Side-chain preferences of a nanobody against an actinomycete SCP domain-containing protein

An arginine projecting from a helix is the landmark of this site on the target, an SCP domain-containing protein from Actinomycetes. Around it lie an aspartate, a phenylalanine, an exposed strand edge and a pair of histidines. Every structure and binding outcome described here comes from computation, and none from measurement.

Target sequence: MNSQRSKAGCRAVRANSALQTAAQRHSADMAAKDYFSHTSKDGRTFADRIRAAGYRGSTIGENIAAGQSTASAVMRSWMASSGHRANILNCSFTALGVGHATGGSYGHYWTQDFGG

Starting nanobody (VHH) sequence: EVKLVESGGGLVQPGGSLRLSCAASGGTFSSDIMGWYRQTPGKQRDLVADIGSGGDTDYGDSVKGRFTISRDNTKNTVYLQMNSLKPEDTAVYYCARYAVVMGGGSAWARMYWGQGTQVTVSS

The two are predicted to dock like this:
């Protein structure tokens, strides 16, 4: 991920524990309740989840994916999609958290939460 | 485009009350986190209160029990009811909006600010 950001002229993102918590909880929830969305079944958006985990920043973003069994496969899929790539290459982001869970209909659920 | 318009500020005596309003336009208000911040000269903006898309609220310690944030998604408006006002509540109050954009498995949000409304608590 940071290699792609460097090519775009962005600073590297650093791991952030609050974003990690939000991302992991979301991946686990999607897998456990068998859905795929930026909005949880209780009505919370990704922004609400990040806020609840204690992260405050001027910008936030989220990428999700389902089905890919490896991180490299997920990253290839995200970089091939303009919306997902735009988050990855957004130079305003400085922080990252990643979640992965197994279960559900797709078998694998991935979440990237970004902050800046 | 996202716009935020605050109203309801003014001069009030200690112990008095004010209700601030912030009308939002653009985007989908019901998905957004809304909040109020305040700033005195030479200091950073401090969180006063925020409210999530589902209605859960959070307050700064100095205003807990005195201020109430609420939202009306039919009017795209967030409110701050300020009771038992003290001179230390004197500040410019800013409406804040985390405007959410979602689609196709990618999403982002950024903070937008209003112009601010002055609240002065003075005898």
């Amino acid at each position: 991920m940071n290699s792609q950001r460097s090519k775009a002229g962005c600073r590297a993102v650093r791991a952030n524990s609050a974003l990690q918590t939000a991302a992991q909880r979301h991946s686990a929830d999607m897998a456990a309740k068998d859905y795929f969305s930026h909005t949880s079944k209780d009505g919370r958006t990704f922004a609400d989840r990040i806020r609840a985990a204690g992260y405050r920043g001027s910008t936030i973003g989220e990428n999700i994916a389902a089905g890919q069994s490896t991180a490299s496969a997920v990253m290839r899929s995200w970089m091939a999609s303009s919306g997902h790539r735009a988050n990855i290459l957004n130079c305003s982001f400085t922080a990252l958290g990643v979640g992965h869970a197994t279960g559900g209909s797709y078998g694998h659920y991935w979440t990237q939460d970004f902050g800046g | 485009e996202v716009k935020l318009v605050e109203s309801g500020g003014g001069l009030v005596q200690p112990g008095g009350s004010l209700r601030l309003s912030c009308a939002a336009s653009g985007g989908t208000f019901s998905s957004d986190i809304m909040g109020w911040y305040r700033q005195t000269p030479g200091k950073q903006r401090d969180l006063v209160a925020d409210i999530g898309s589902g209605g859960d609220t959070d307050y700064g310690d100095s205003v807990k029990g005195r201020f109430t944030i609420s939202r009306d998604n039919t009017k795209n408006t967030v409110y701050l009811q300020m009771n038992s006002l003290k001179p230390e509540d004197t500040a410019v109050y800013y409406c804040a909006r985390y405007a959410v954009v979602m689609g196709g498995g990618s999403a982002w949000a950024r903070m937008y600010w209003g112009q601010g409304t002055q609240v002065t608590v003075s005898s």

Numbering is sequential along each chain and follows no antibody scheme. Initially, the binder's CDR2 meets target D48, R51 and R56, while CDR3 runs along the target strand from S58 to I64 and reaches H38 and H84. All mutations are in the binder, and each variant is built on and compared with the running best.

Variant 1 combines G to W at position 52 with A to W at position 109. The glycine grazes target D48 and R51, and the alanine pairs its backbone with target I60 and rests against it. The variant is predicted to bind far worse and is set aside. No reliable complex emerges, so crowding by either tryptophan is only a guess.

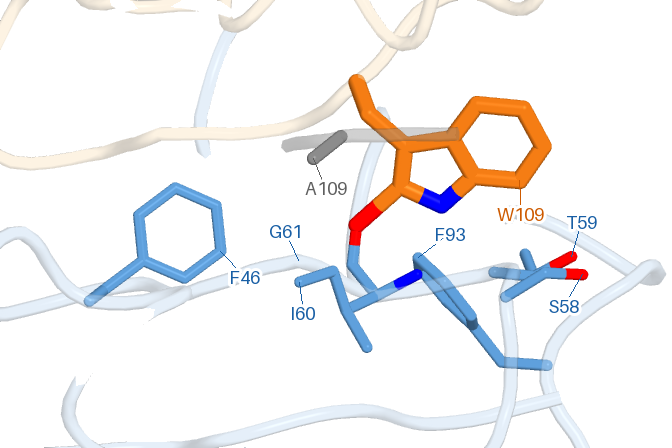
A to W at position 109 beside target F46, T59 and I60, with the old side chain gray, the new one orange and target residues blue. Here and below, any dashes link polar atoms that lie close in one sampled model; the text goes by what most predictions agree on, which may be fewer bonds.

Variant 2 introduces S to T at position 31 in CDR1 and G to R at position 104 in CDR3, where the old residues just reach target T45 and H84, respectively. The pair is predicted to be beneficial and enters the running best. Both new residues remain equally peripheral, so the contacts do not explain the gain.

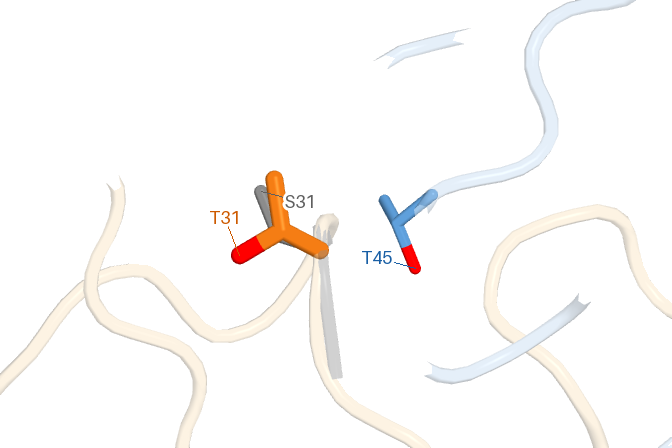
S to T at position 31, near target T45.

Variant 3 carries I to W at position 33 in CDR1 and T to A at position 57 in CDR2. The isoleucine lies against target A47 and R51, while the threonine only brushes R51. The modelled interface deteriorates sharply, and both mutations are dropped. The binder cannot be placed with confidence, possibly because an indole is too large to sit against the helix.

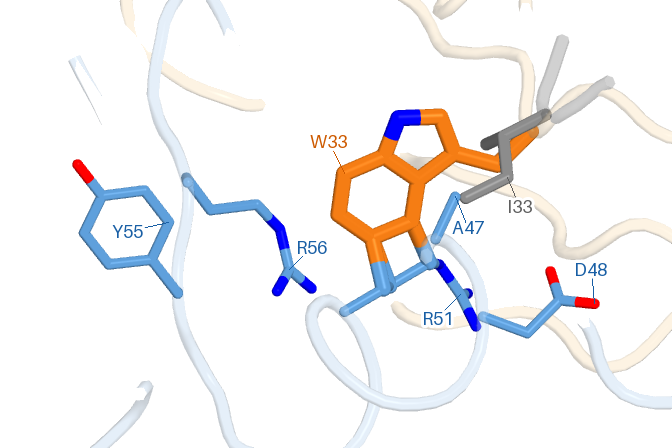
I to W at position 33, with target A47, D48 and R51.

Variant 4 alters CDR3 with S to L at position 106 and W to N at position 108. The serine contacts target G83 and H84 and hydrogen bonds through its backbone to H38; the tryptophan skims target F46, I60, G61 and N87. The combination is computed to be unfavorable and is not kept. Leucine preserves the serine's contacts, asparagine stays marginal and binder R110 gains packing against target T59, leaving no evident cause for the decline.

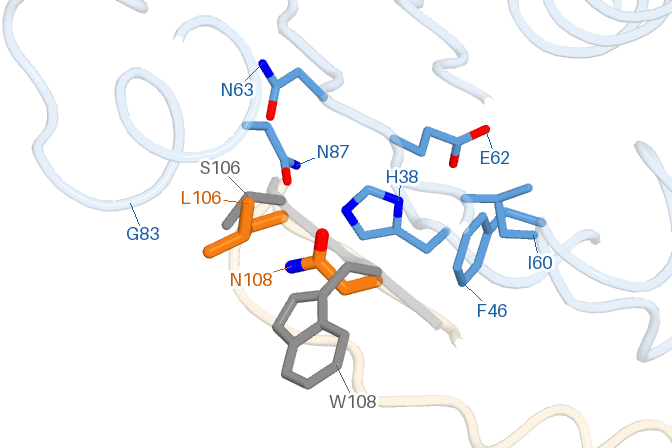
S to L at position 106 and W to N at position 108, among target H38, F46, I60, G83 and N87.

Variant 5 pairs A to E at position 107 with R to I at position 110. The alanine nestles against target H38 and F46, its backbone bonded to E62 and N87, whereas the arginine hardly engages target S58 and T59. The pair is predicted to be strongly deleterious and is discarded. No dependable model results, but a carboxylate at position 107 might be poorly solvated and repelled by target E62.

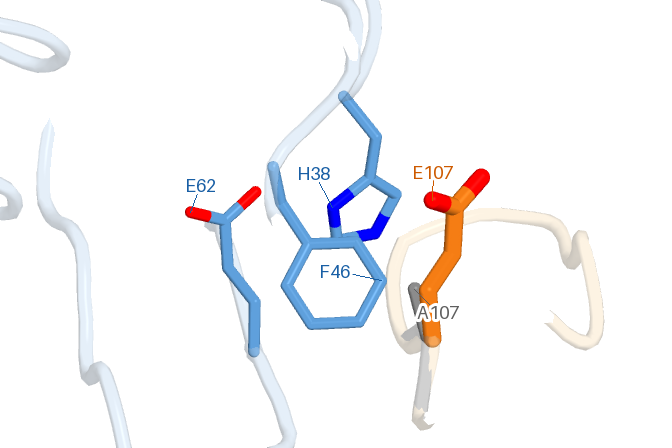
A to E at position 107, with target H38, F46 and E62.

Variant 6 makes M to E at position 102 and W to F at position 108, both in CDR3. The methionine leans on target H38 and F46, and the tryptophan lies loosely near target F46 and I60. The result is predicted to be neutral, so the running best stands. Glutamate retains only the H38 contact, while phenylalanine meets target T59 and F93 and binder A109 picks up target F46. These losses and gains may cancel.

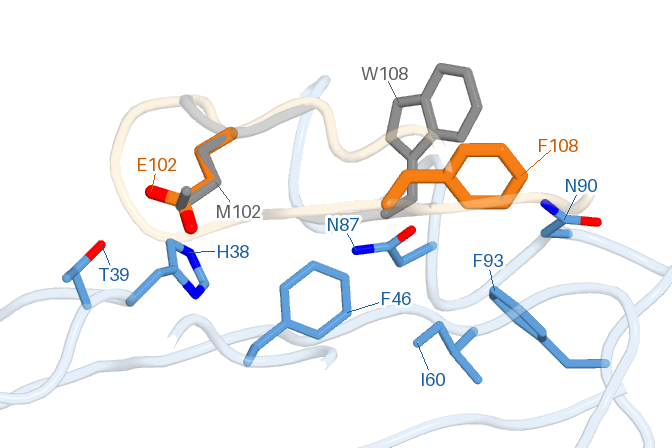
M to E at position 102 and W to F at position 108, with target H38, F46, I60 and F93.

In variant 7, CDR2 receives G to R at position 52 and D to T at position 56. The glycine sits at the fringe of target D48 and R51, and the aspartate's backbone hydrogen bonds to R51. Predicted binding is far worse, and neither mutation is retained. The binding mode becomes uncertain; adding a positive charge and removing a negative one beside target R51 is a plausible cause.

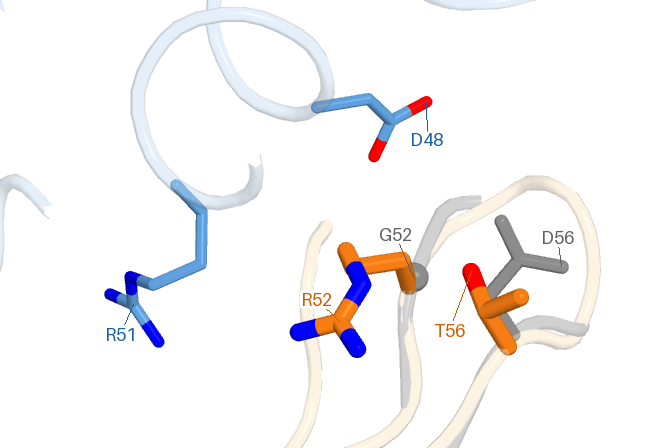
G to R at position 52 and D to T at position 56, beside target D48 and R51.

Variant 8 joins I to Y at position 33 with G to N at position 54. The isoleucine covers target A47 and R51, and the glycine has faint contact with target D48. The variant is computed to be highly unfavorable and is set aside. It yields no trustworthy complex. As in variant 3, an aromatic ring may not fit at position 33, although neither variant isolates that change.

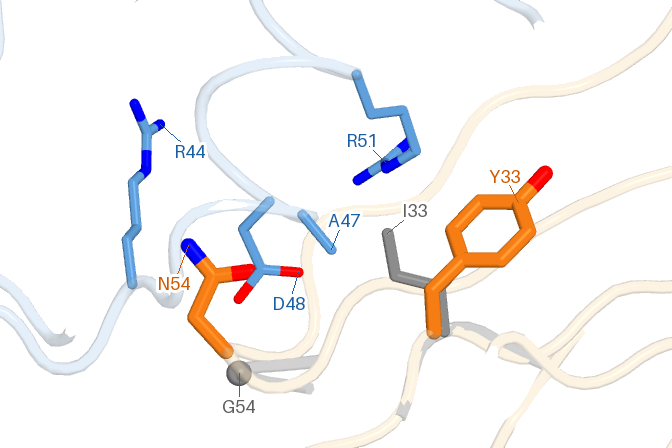
I to Y at position 33 and G to N at position 54, with target R44, A47, D48 and R51.

Variant 9 has Y to L at position 98 and A to L at position 107, both in CDR3. The tyrosine touches target I60 and hydrogen bonds to the backbone of target G57; the alanine abuts target H38 and F46. This variant is predicted to bind worse and is not adopted. Binder L98 keeps I60 but loses the hydrogen bond, and L107 keeps the alanine's contacts. Elsewhere, binder M102 leaves target H38 and F46, and binder G105 loses its backbone bond to target I64, suggesting a displaced loop tip.

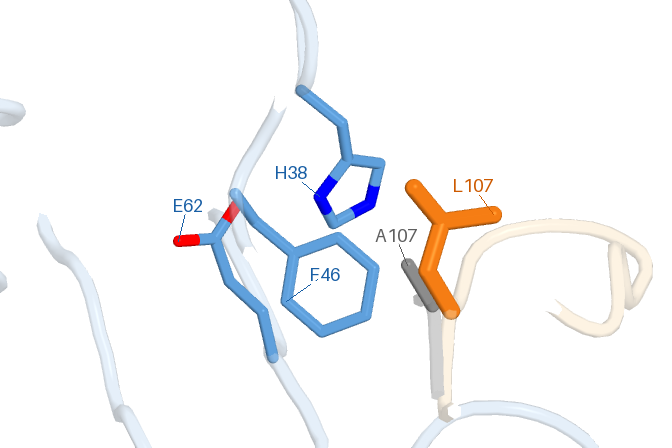
A to L at position 107, against target H38, F46 and E62.

Variant 10 is the single mutation S to R at position 53 in CDR2, where serine hydrogen bonds to target D48 through both side chain and backbone. The modelled interface deteriorates, so serine stays. Arginine keeps the backbone bond and reaches target G43, but forms no salt bridge with D48. A short, well-placed hydroxyl apparently serves this aspartate better than a long chain of opposite charge.

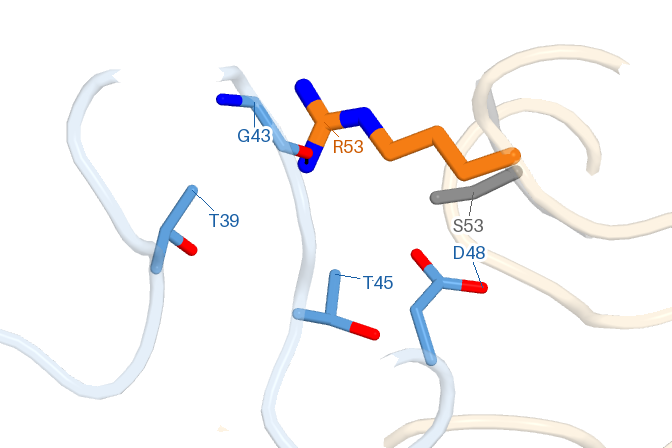
S to R at position 53, with target G43, T45 and D48.

Variant 11 brings D to Y at position 50 and G to K at position 54 into CDR2. The aspartate forms salt bridges with target R51 and R56, and the glycine grazes target D48. The pair is predicted to be severely deleterious and is dropped. No convincing arrangement is found. Tyrosine cannot replace those salt bridges, and lysine adds positive charge near an arginine-rich surface, so either could contribute.

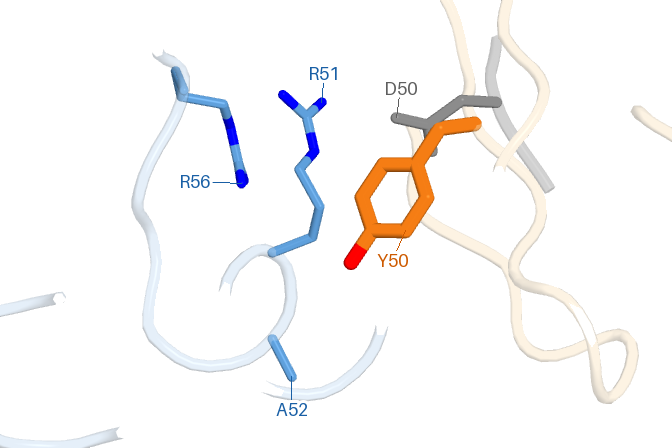
D to Y at position 50, facing target R51, A52 and R56.

Variant 12 combines G to M at position 103 with A to Y at position 109. The glycine scarcely meets target H38, while the alanine holds target I60 by packing and backbone pairing. Binding is predicted to be much worse, leaving the running best unchanged. The complex is too uncertain to interpret, though together with variant 1 it suggests that large rings at position 109 disturb the strand pairing.

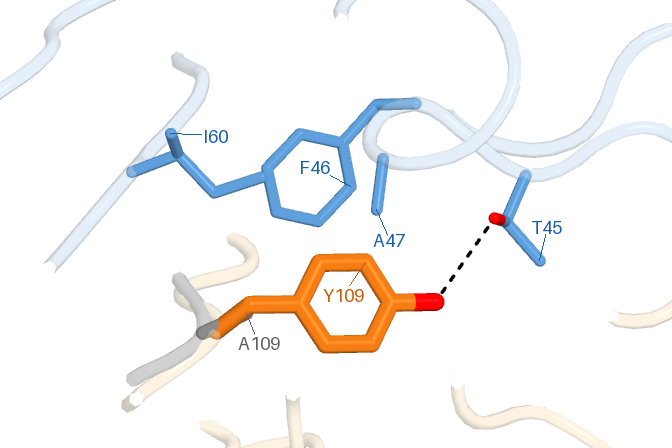
A to Y at position 109, near target F46, A47 and I60.

Variant 13 contains S to P at position 53 and D to Y at position 58. The serine bonds to target D48, and the aspartate forms a salt bridge with target R56. The modelled interface deteriorates greatly, and neither change carries forward. No reliable placement remains, perhaps because proline lacks both the hydroxyl and the backbone amide hydrogen, while tyrosine lacks the charge.

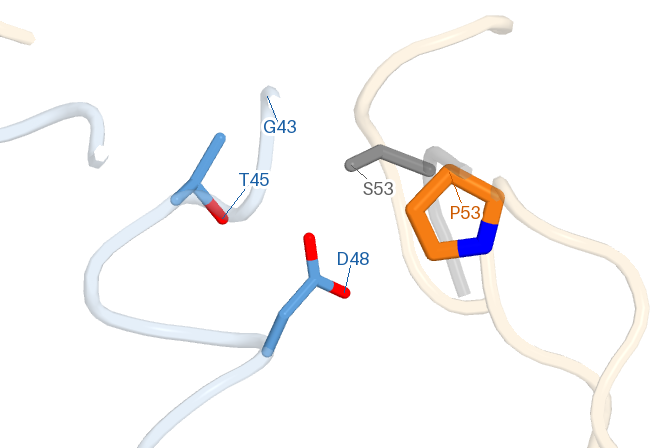
S to P at position 53, near target G43, T45 and D48.

Variant 14 makes Y to L at position 98 alone, replacing the residue that contacts target I60 and bonds to the backbone of target G57. It is predicted to bind far better and becomes the running best. Leucine still meets I60, and binder framework residue L47 now settles against target R56. A compact hydrophobic side chain may allow a closer fit that outweighs the lost hydrogen bond. Variant 9 differs only by its leucine at position 107, which therefore accounts for that poorer result.

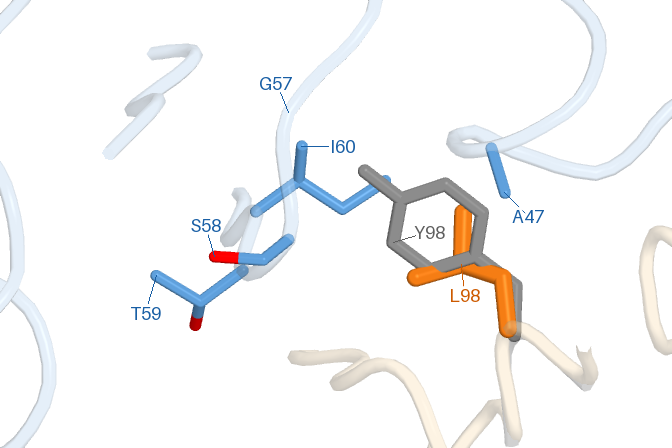
Y to L at position 98, with target A47, G57 and I60.

Variant 15 couples S to R at position 53 with A to K at position 107, replacing the serine bonded to target D48 and the alanine against target H38 and F46. It is computed to be very unfavorable and is discarded. There is no credible complex to inspect. The arginine is already a predicted liability in variant 10, and lysine probably overfills the space at position 107.

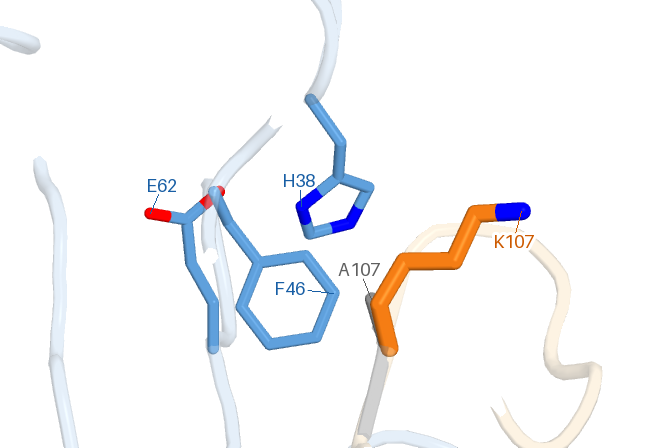
A to K at position 107, beside target H38, F46 and E62.

Variant 16 introduces I to V at position 51 and S to F at position 106. The isoleucine only brushes target R51, and the serine adjoins target H38, G83 and H84. The pair is predicted to be neutral and is not carried forward. Contacts persist at both sites. Position 106 may accept a ring because its hydrogen bond to H38 comes from the backbone.

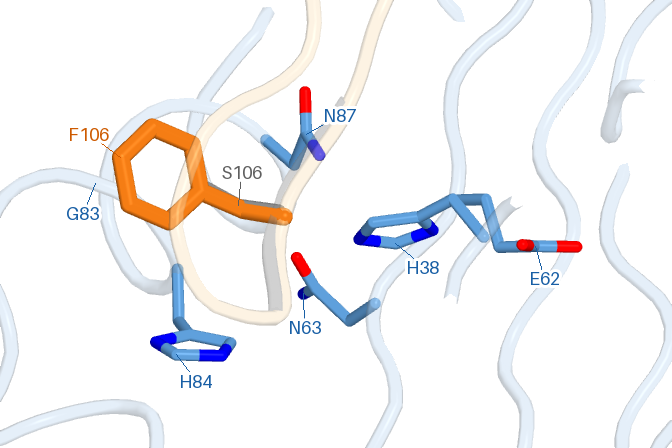
S to F at position 106, with target H38, G83 and H84.

Variant 17 carries G to V at position 54 and W to R at position 108. The glycine now has no consistent target contact, and the tryptophan skims target F46, I60, G61 and N87. The modelled interface improves, and both mutations join the running best. Valine packs against target G43 and R44, while the new arginine stays peripheral. Binder D56 gains a salt bridge to target R44, though it also approaches the like-charged target D48. The added CDR2 contacts are a likely explanation, but neither mutation is tested alone.

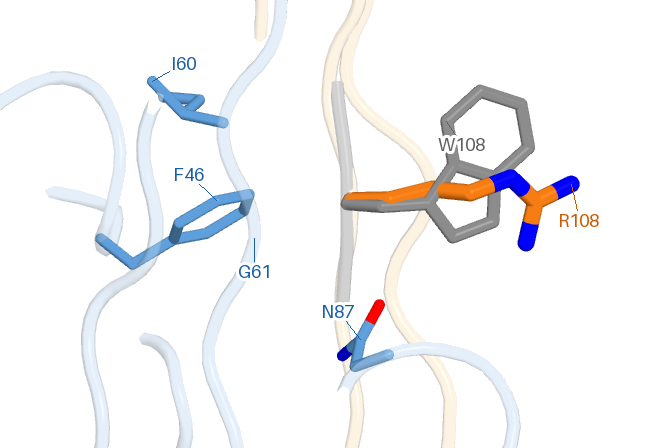
W to R at position 108, near target F46, I60, G61 and N87.

Variant 18 makes I to M at position 33 and I to W at position 51. The former isoleucine rests on target A47 and R51, and the latter just reaches target R51. The variant is predicted to bind far worse and is set aside. Methionine keeps both contacts and adds target D48, while tryptophan has no lasting contact. These small shifts do not explain so large a decline; the tryptophan might distort the base of CDR2.

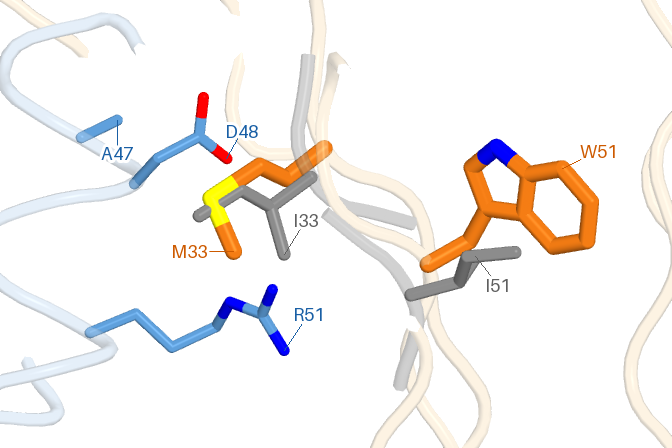
I to M at position 33 and I to W at position 51, with target A47, D48 and R51.

The best design overall is variant 17, which is predicted to bind far better than the start and has a confidently modelled interface. It carries S to T at position 31, G to V at position 54, Y to L at position 98, G to R at position 104 and W to R at position 108.

Final sequence: EVKLVESGGGLVQPGGSLRLSCAASGGTFSTDIMGWYRQTPGKQRDLVADIGSVGDTDYGDSVKGRFTISRDNTKNTVYLQMNSLKPEDTAVYYCARLAVVMGRGSARARMYWGQGTQVTVSS

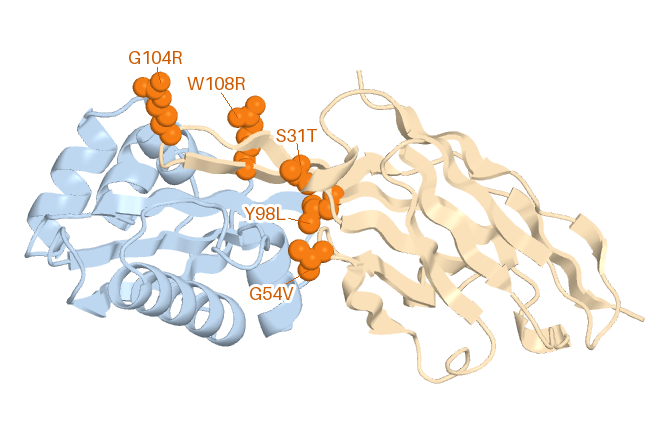
The whole final complex, with the target pale blue, the binder pale orange and the side chains that differ from the start as orange spheres.

Against this target, the predictions favor an acidic CDR2, with binder D50, D56 and D58 meeting target R44, R51 and R56, and a serine at position 53 bonding to target D48. Aliphatic side chains supply the packing: isoleucine at position 33 on the helix, valine at position 54 by target G43 and R44 and, best supported, leucine at position 98 on target I60. CDR3 pairs with the target strand through the backbones of G105, A107, A109 and M111, while binder V100 and M102 cover target F46. Binder positions 106 and 108 appear more permissive.

The predictions disfavor arginine at binder position 53 and enlarging the alanine at position 107. On the weaker evidence of paired mutations, they also argue against bulky residues at positions 52 and 109, replacing the isoleucine at position 33, and removing the CDR2 aspartates.